# Antibody Fv variants against a MazG-like domain protein

An aspartate in a short loop between helices marks this site on the NTP pyrophosphohydrolase MazG-like domain-containing protein. Neighbouring aromatic residues of the starting antibody Fv lean against it, and both charged and hydrophobic helical surfaces lie nearby. All structures and binding outcomes described here are computed, not measured.

Target sequence: MTIRELQEQIRRTYLERDAQRGLERTFLWFVEEVGELARLVKSDGRDPAALQQEFSDVLAWLLSVANLLGVDVETAAHRYANGCPKCQSSPCRCPMR

Starting Fv: VH: QVQLQESGPGLVKPSETLSLTCTVSGFSVSLYDLHWVRQAPGKGLEWLGVIYVVGLTFYNTPFTSRLTISVDTSKNQFSLKLSSVTAADTAVYYCARESFYAFDHWGQGTLVTVSS VL: EIVLTQSPDFQSVTPKEKVTITCRASQSTIYPLHWYQQKPDQSPKLLIKHTSELQSGIPSRFSGSGSGTDFTLTINSLEAEDAATYYCQQGGFGSSTFGQGTKLEIK

Predicted complex (target, then binder):
Amino acid sequence: MTIRELQEQIRRTYLERDAQRGLERTFLWFVEEVGELARLVKSDGRDPAALQQEFSDVLAWLLSVANLLGVDVETAAHRYANGCPKCQSSPCRCPMR
Amino acid sequence: QVQLQESGPGLVKPSETLSLTCTVSGFSVSLYDLHWVRQAPGKGLEWLGVIYVVGLTFYNTPFTSRLTISVDTSKNQFSLKLSSVTAADTAVYYCARESFYAFDHWGQGTLVTVSS
Amino acid sequence: EIVLTQSPDFQSVTPKEKVTITCRASQSTIYPLHWYQQKPDQSPKLLIKHTSELQSGIPSRFSGSGSGTDFTLTINSLEAEDAATYYCQQGGFGSSTFGQGTKLEIK
């Protein structure tokens, strides 16, 4: 399954609801979900299943925001396809930070 | 089945405003990114602008001061207004629906002639 | 600003031949390239999206390829109905541009 195929499915499933909610509120839900991921990352008892589900939820909200803004995420991701977009190296050779 | 249909006056006088409407069926104008494209007689395709689901608009550089694209969700329509027209604006005007940067459905086009 | 230059501007071709049309972008971008067919007095029709993906309902004799600045539309075993003008298009967020077009005629 490609990123574009997933983004298409997220559009079919959620775009009407997300458009009614609006961009700003949808983005706030994405931020909340990133907060949930952060909570799991800092937890001493990381549950692998919960962590995997939270990554999927964060990705789905990001794609919902992308659909509202008309951004094709697979296209946007292409800049990373051949190493670091700044130094073109894999691994990256840019200064730390 | 997805359909788009342009409508509006076929003749517009110089210096006036060209106003066109695209009526769509098979989808909601509020859920797709929507474009206008034109083609002068015997010439190629020229992109005019886009309106995104969230209401943001972007116009091709030559048209930024004259072009307005808008949506009427209640009528399932979107429209184009081009002010201060000249003979150079004579063209067939198309509305189009975008999916992931490609224009997957087009209206049949309407010829607008700018003449005294 | 991206300029798309197609080659050739015009080509007279024989049925059943392989035809190649090129589209060259003035600079490399991350944005995909799409191909459209326009027959006389008709609106454009999407043939190929995202460089190489065949649009639903388009015959398999059409194919697309390319990367960077160089893109190609190929028609294997040309048919009489393929007489048309072909456009490449590169669209991105907030902008779009078309090539100048390539007209194919059947001998």

Numbering runs sequentially along each chain and follows no antibody scheme. Binder residues are labelled heavy or light, and all others belong to the target. Each trial is compared with the baseline, the best design up to that point.

Trial 1. Light I30G gives a poorer predicted binder, and the baseline stays. The CDR-L1 isoleucine rests against target T75 and R79, whereas the glycine variant cannot be placed reliably. Glycine removes the side chain and loosens the backbone, which may cost the loop support in this particular background.

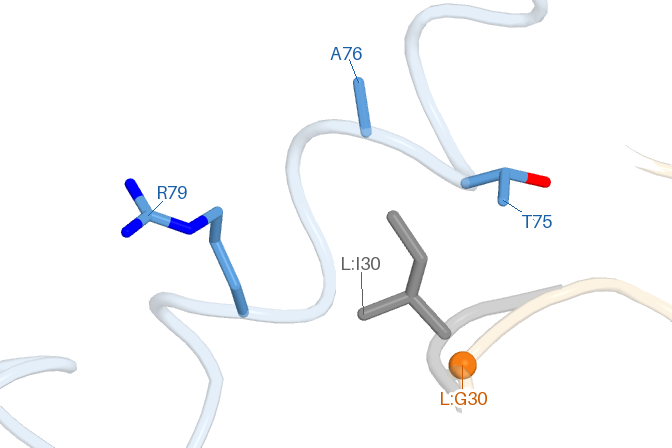
Light I30G is laid onto the earlier design's pose near target T75, A76 and R79, with the old side chain gray, the new residue orange and the target blue. The close-ups each come from a single predicted structure, whose polar contacts are dashed; the text counts only contacts that most of the models share.

Trial 2. Heavy Y101G is about level with the baseline by the score and is not kept. The CDR-H3 tyrosine hydrogen-bonds to the backbone of target D72 and lies against D72 and T75, while glycine makes no lasting contact. The contacts do not explain why this loss is tolerated.

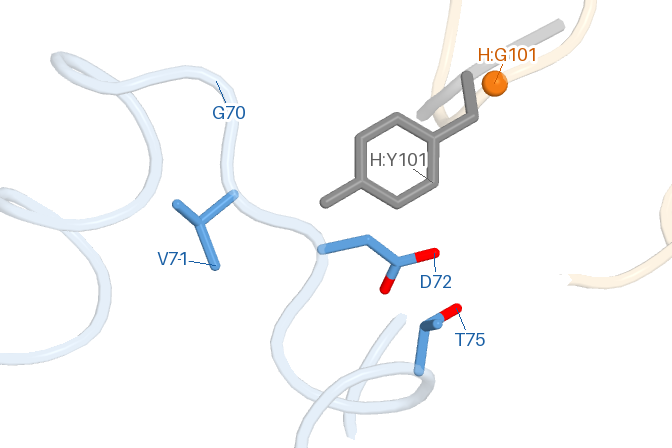
Heavy Y101G is shown with target G70, V71, D72 and T75.

Trial 3. Heavy L31D with heavy Y101N is inferior by the score and is dropped. In the baseline, heavy L31 in CDR-H1 touches target L15 and E16 and forms a backbone hydrogen bond to R11, and heavy Y101 engages D72 and T75. The variant has no dependable binding geometry. An aspartate may be repelled by target E16, but neither mutation is tested alone.

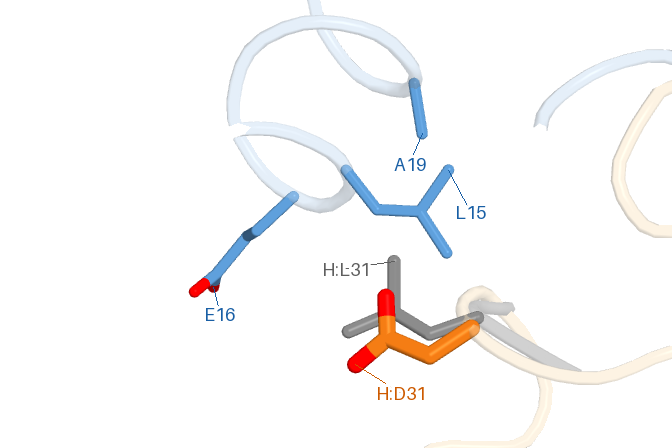
Heavy L31D is laid onto the earlier design's pose beside target L15, E16 and A19.

Trial 4. Light P32D yields a far better predicted binder and becomes the baseline. The CDR-L1 proline sits against target T75, while the aspartate forms a salt bridge with R4. Light I30 also gains a backbone hydrogen bond to target H78. Charge pairing plausibly contributes, and removing the rigid proline may let the loop settle differently.

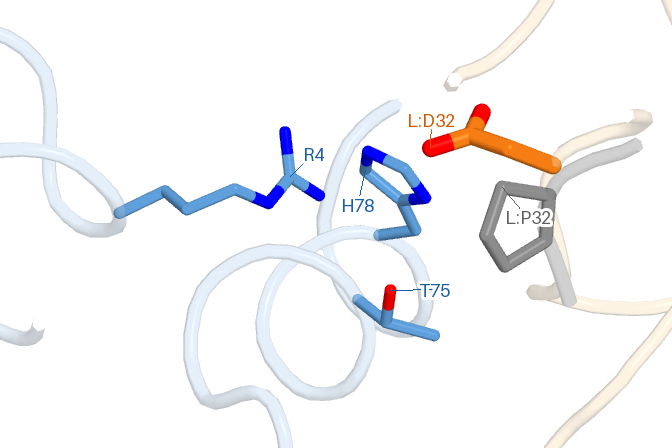
Light P32D is shown with target R4, T75 and H78.

Trial 5. Heavy F100Y and heavy Y101H together make a much poorer predicted binder, so neither is retained. Heavy F100 in CDR-H3 lies across target R4, Q7, E8 and D72, next to heavy Y101 on D72 and T75. The variant's position on the target is uncertain. Keeping both residues aromatic is evidently not enough, although the pair does not reveal which change is responsible.

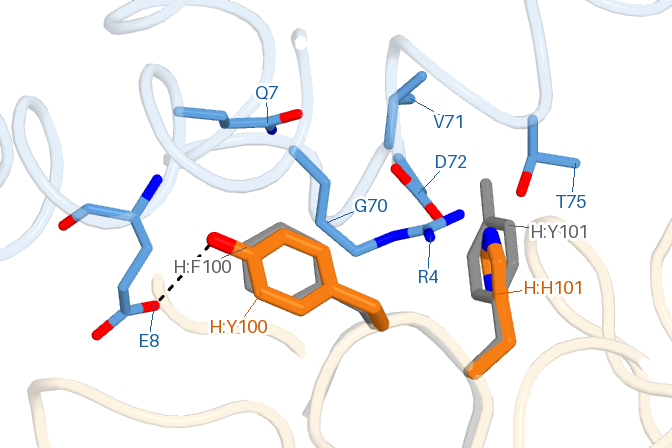
Heavy F100Y and Y101H appear with target R4, Q7, E8, D72 and T75.

Trial 6. Heavy Y101T alone is far inferior by the score and is discarded. The tyrosine's contacts with target D72 and T75 give way to a complex that cannot be modelled with confidence. Since glycine is tolerated in trial 2, loss of the ring is an incomplete explanation. Branched threonine may strain the loop, or the tyrosine may matter more once light D32 is present.

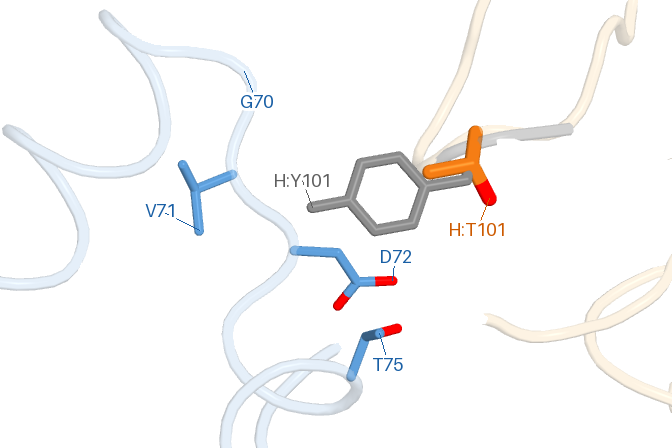
Heavy Y101T is shown beside target G70, V71, D72 and T75.

Trial 7. Combining heavy Y52W with heavy F100N produces a far poorer predicted binder, leaving the baseline unchanged. Heavy Y52 in CDR-H2 rests on target G70, and heavy F100 covers the patch around Q7 and E8. No reliable pose emerges for the variant. Tryptophan may crowd the target loop, and small, polar asparagine may leave the patch uncovered.

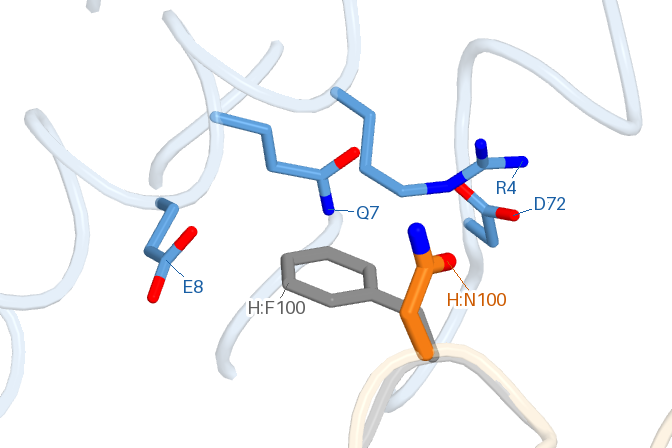
Heavy F100N is laid onto the earlier design's pose with target R4, Q7, E8 and D72.

Trial 8. Heavy E98D with light Y31F is markedly inferior by the score and is set aside. Heavy E98 in CDR-H3 only grazes target G70, light Y31 in CDR-L1 leans on T75, and the variant's placement is unresolved. These modest contacts do not account for so large an effect from losing a methylene and a hydroxyl.

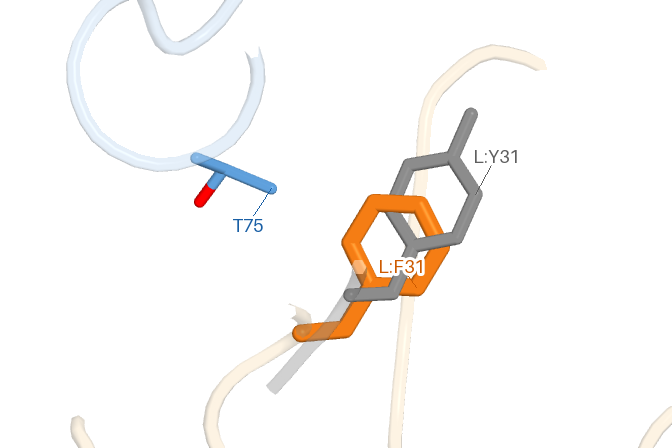
Light Y31F is shown next to target T75.

Trial 9. Heavy A102P leaves predicted binding essentially unchanged and is not carried forward. Neither residue at this CDR-H3 position keeps in contact with the target, which may explain the tolerance. Light H50 in CDR-L2 gains a hydrogen bond to target R4, without evident benefit.

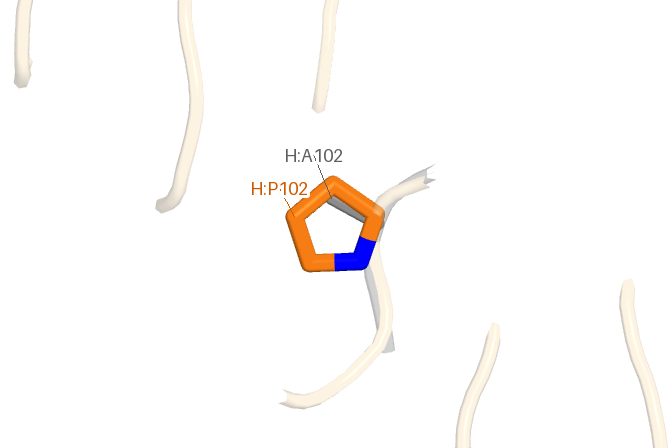
Heavy A102P is shown with no target residue close enough to be drawn.

Trial 10. With heavy L31G and heavy F100L, the Fv is a far poorer predicted binder, and the baseline stands. Glycine removes the side chain that meets target L15 and E16, and leucine replaces the flat ring lying on R4, Q7, E8 and D72. The resulting pose is too uncertain to interpret. Reduced packing at either position could be the cause.

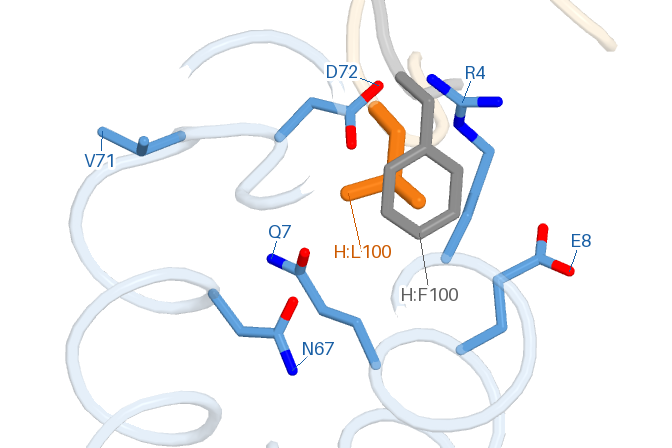
Heavy F100L is shown among target R4, Q7, E8, N67, V71 and D72.

Trial 11. Heavy Y52V with heavy V54A is superior by the score, and both mutations enter the baseline. Heavy V52 contacts target L69 in place of the tyrosine's contact with G70. Heavy A54 retains the packing against target L23 and L68 and adds a hydrogen bond between its backbone and that of L68. Heavy V53 now reaches target L15 and L68, and light F93 reaches G70. Smaller side chains may let CDR-H2 sit closer to this leucine-rich surface, though the gain belongs to the pair.

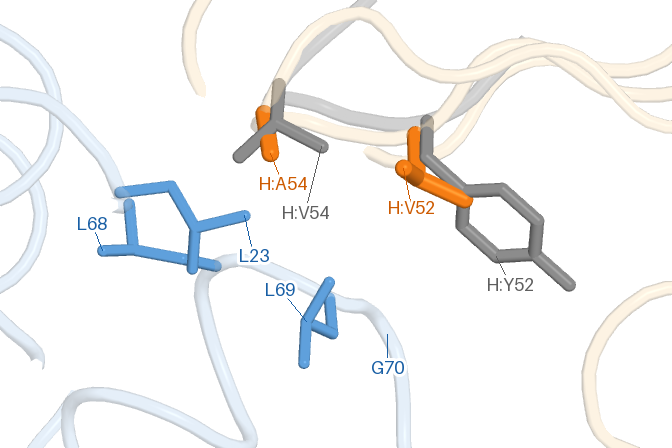
Heavy Y52V and V54A appear with target L23, L68, L69 and G70.

Trial 12. Heavy V52Y with light F93W gives a comparable predicted binder and is not adopted. The restored tyrosine touches target G70 as well as L69. In CDR-L3, tryptophan keeps the contact with target V71 but trades packing against L69 and G70 for a hydrogen bond to the L69 backbone. The changes may be individually neutral or may offset each other, so a small residue at heavy 52 is not shown to be essential.

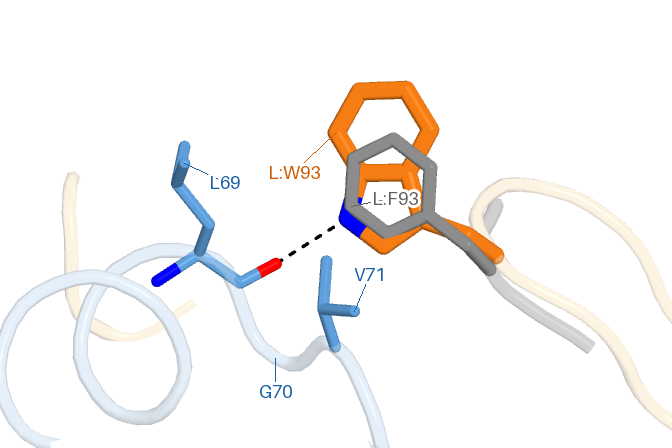
Light F93W is shown with target L69, G70 and V71.

Trial 13. Heavy S99Y with light I30G makes a better predicted binder, which becomes the baseline. The CDR-H3 serine has no stable target contact, whereas the tyrosine hydrogen-bonds to E8 and lies against E8 and R11. Light G30 only brushes target H78, giving up the isoleucine's packing against T75, H78 and R79 and its backbone hydrogen bond. Light D32 loses its salt bridge to target R4 and takes over the T75 contact from light Y31. Because light I30G is unfavourable in trial 1, the tyrosine is a plausible source of the gain, but the background differs and no variant isolates it.

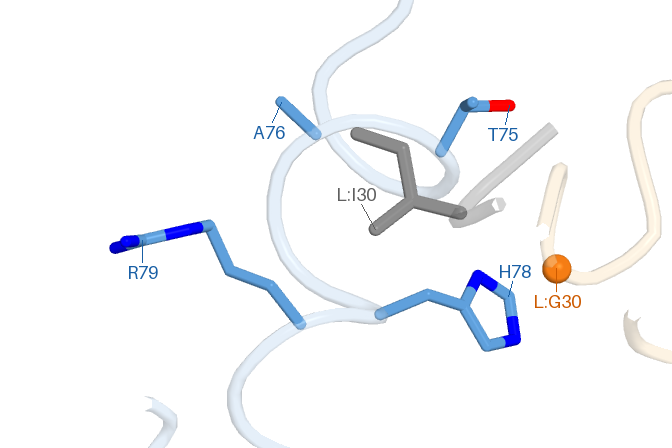
Light I30G is shown near target T75, A76, H78 and R79.

Trial 14. On its own, heavy F100N is far inferior by the score and is rejected. Asparagine touches and hydrogen-bonds to target E8 but lacks the ring's contacts with R4, Q7 and D72. Heavy L31 also loses its packing against target L15, heavy Y99 its packing against E8, and heavy Y101 its hydrogen bond to D72. The phenyl ring therefore appears to seat the surrounding interface in a way that the new polar contact cannot replace.

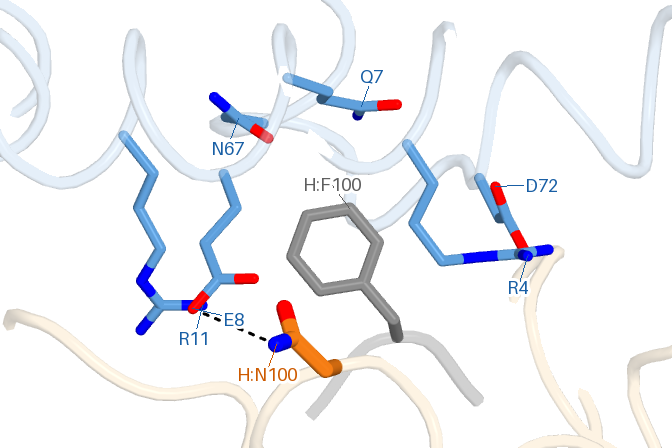
Heavy F100N is shown with target R4, Q7, E8, R11, N67 and D72.

Trial 15. Heavy L31Y with heavy V52E is a much poorer predicted binder and is not kept. The tyrosine preserves the leucine's contacts and adds target A19, while the glutamate scarcely reaches L69. Heavy V53 loses contact with target L68, and light F93 with G70. A charge beside the hydrophobic patch is a likely liability, although the bulkier tyrosine may also contribute.

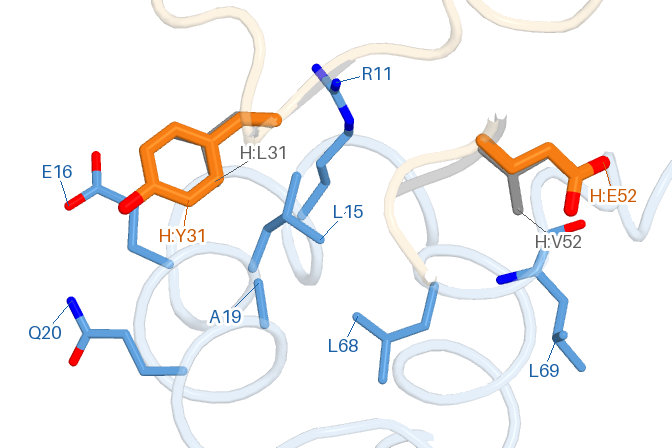
Heavy L31Y and V52E appear with target R11, L15, E16, A19, L68 and L69.

The best design overall is that of trial 13, carrying heavy Y52V, V54A and S99Y with light I30G and P32D. It is a far better predicted binder than the starting Fv, and its interface is modelled with confidence.

Final Fv: VH: QVQLQESGPGLVKPSETLSLTCTVSGFSVSLYDLHWVRQAPGKGLEWLGVIVVAGLTFYNTPFTSRLTISVDTSKNQFSLKLSSVTAADTAVYYCAREYFYAFDHWGQGTLVTVSS VL: EIVLTQSPDFQSVTPKEKVTITCRASQSTGYDLHWYQQKPDQSPKLLIKHTSELQSGIPSRFSGSGSGTDFTLTINSLEAEDAATYYCQQGGFGSSTFGQGTKLEIK

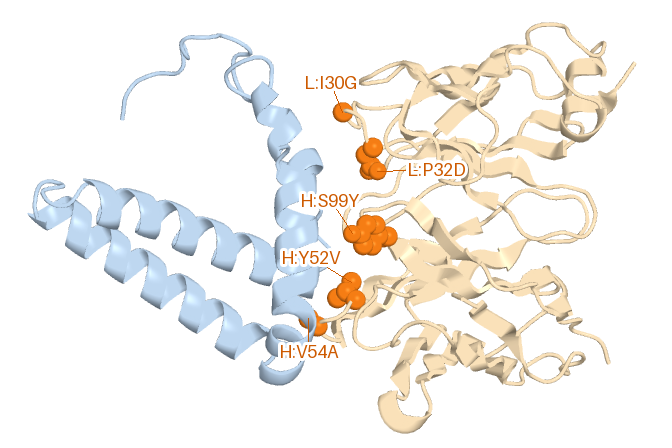
The whole final complex is shown with the target pale blue, the binder pale orange and the side chains that differ from the start as orange spheres.

Against this target, the predictions favour an aromatic CDR-H3. The clearest case is phenylalanine at heavy 100, spanning target R4, Q7, E8 and D72. Tyrosines flank it, combining packing with hydrogen bonds to target E8 from heavy 99 and to the D72 backbone from heavy 101. The target's leucine-rich surface suits nonpolar partners: heavy L31 on L15, heavy V52 on L69, heavy V53 on L68, and a small heavy A54 close enough for a backbone hydrogen bond with L68.

On the light chain, the predictions favour aspartate over proline at position 32, although the final salt bridge to target R4 comes from light E53. Aromatic residues complete the interface, with light Y31 on target H78, light H50 on R4 and light F93 on G70 and V71. Single mutations argue against asparagine at heavy 100 and threonine at heavy 101, and against glycine at light 30 as a lone change to the starting Fv. Paired mutations suggest, less firmly, avoiding acidic residues at heavy 31 and 52, where the binder meets the target's leucines.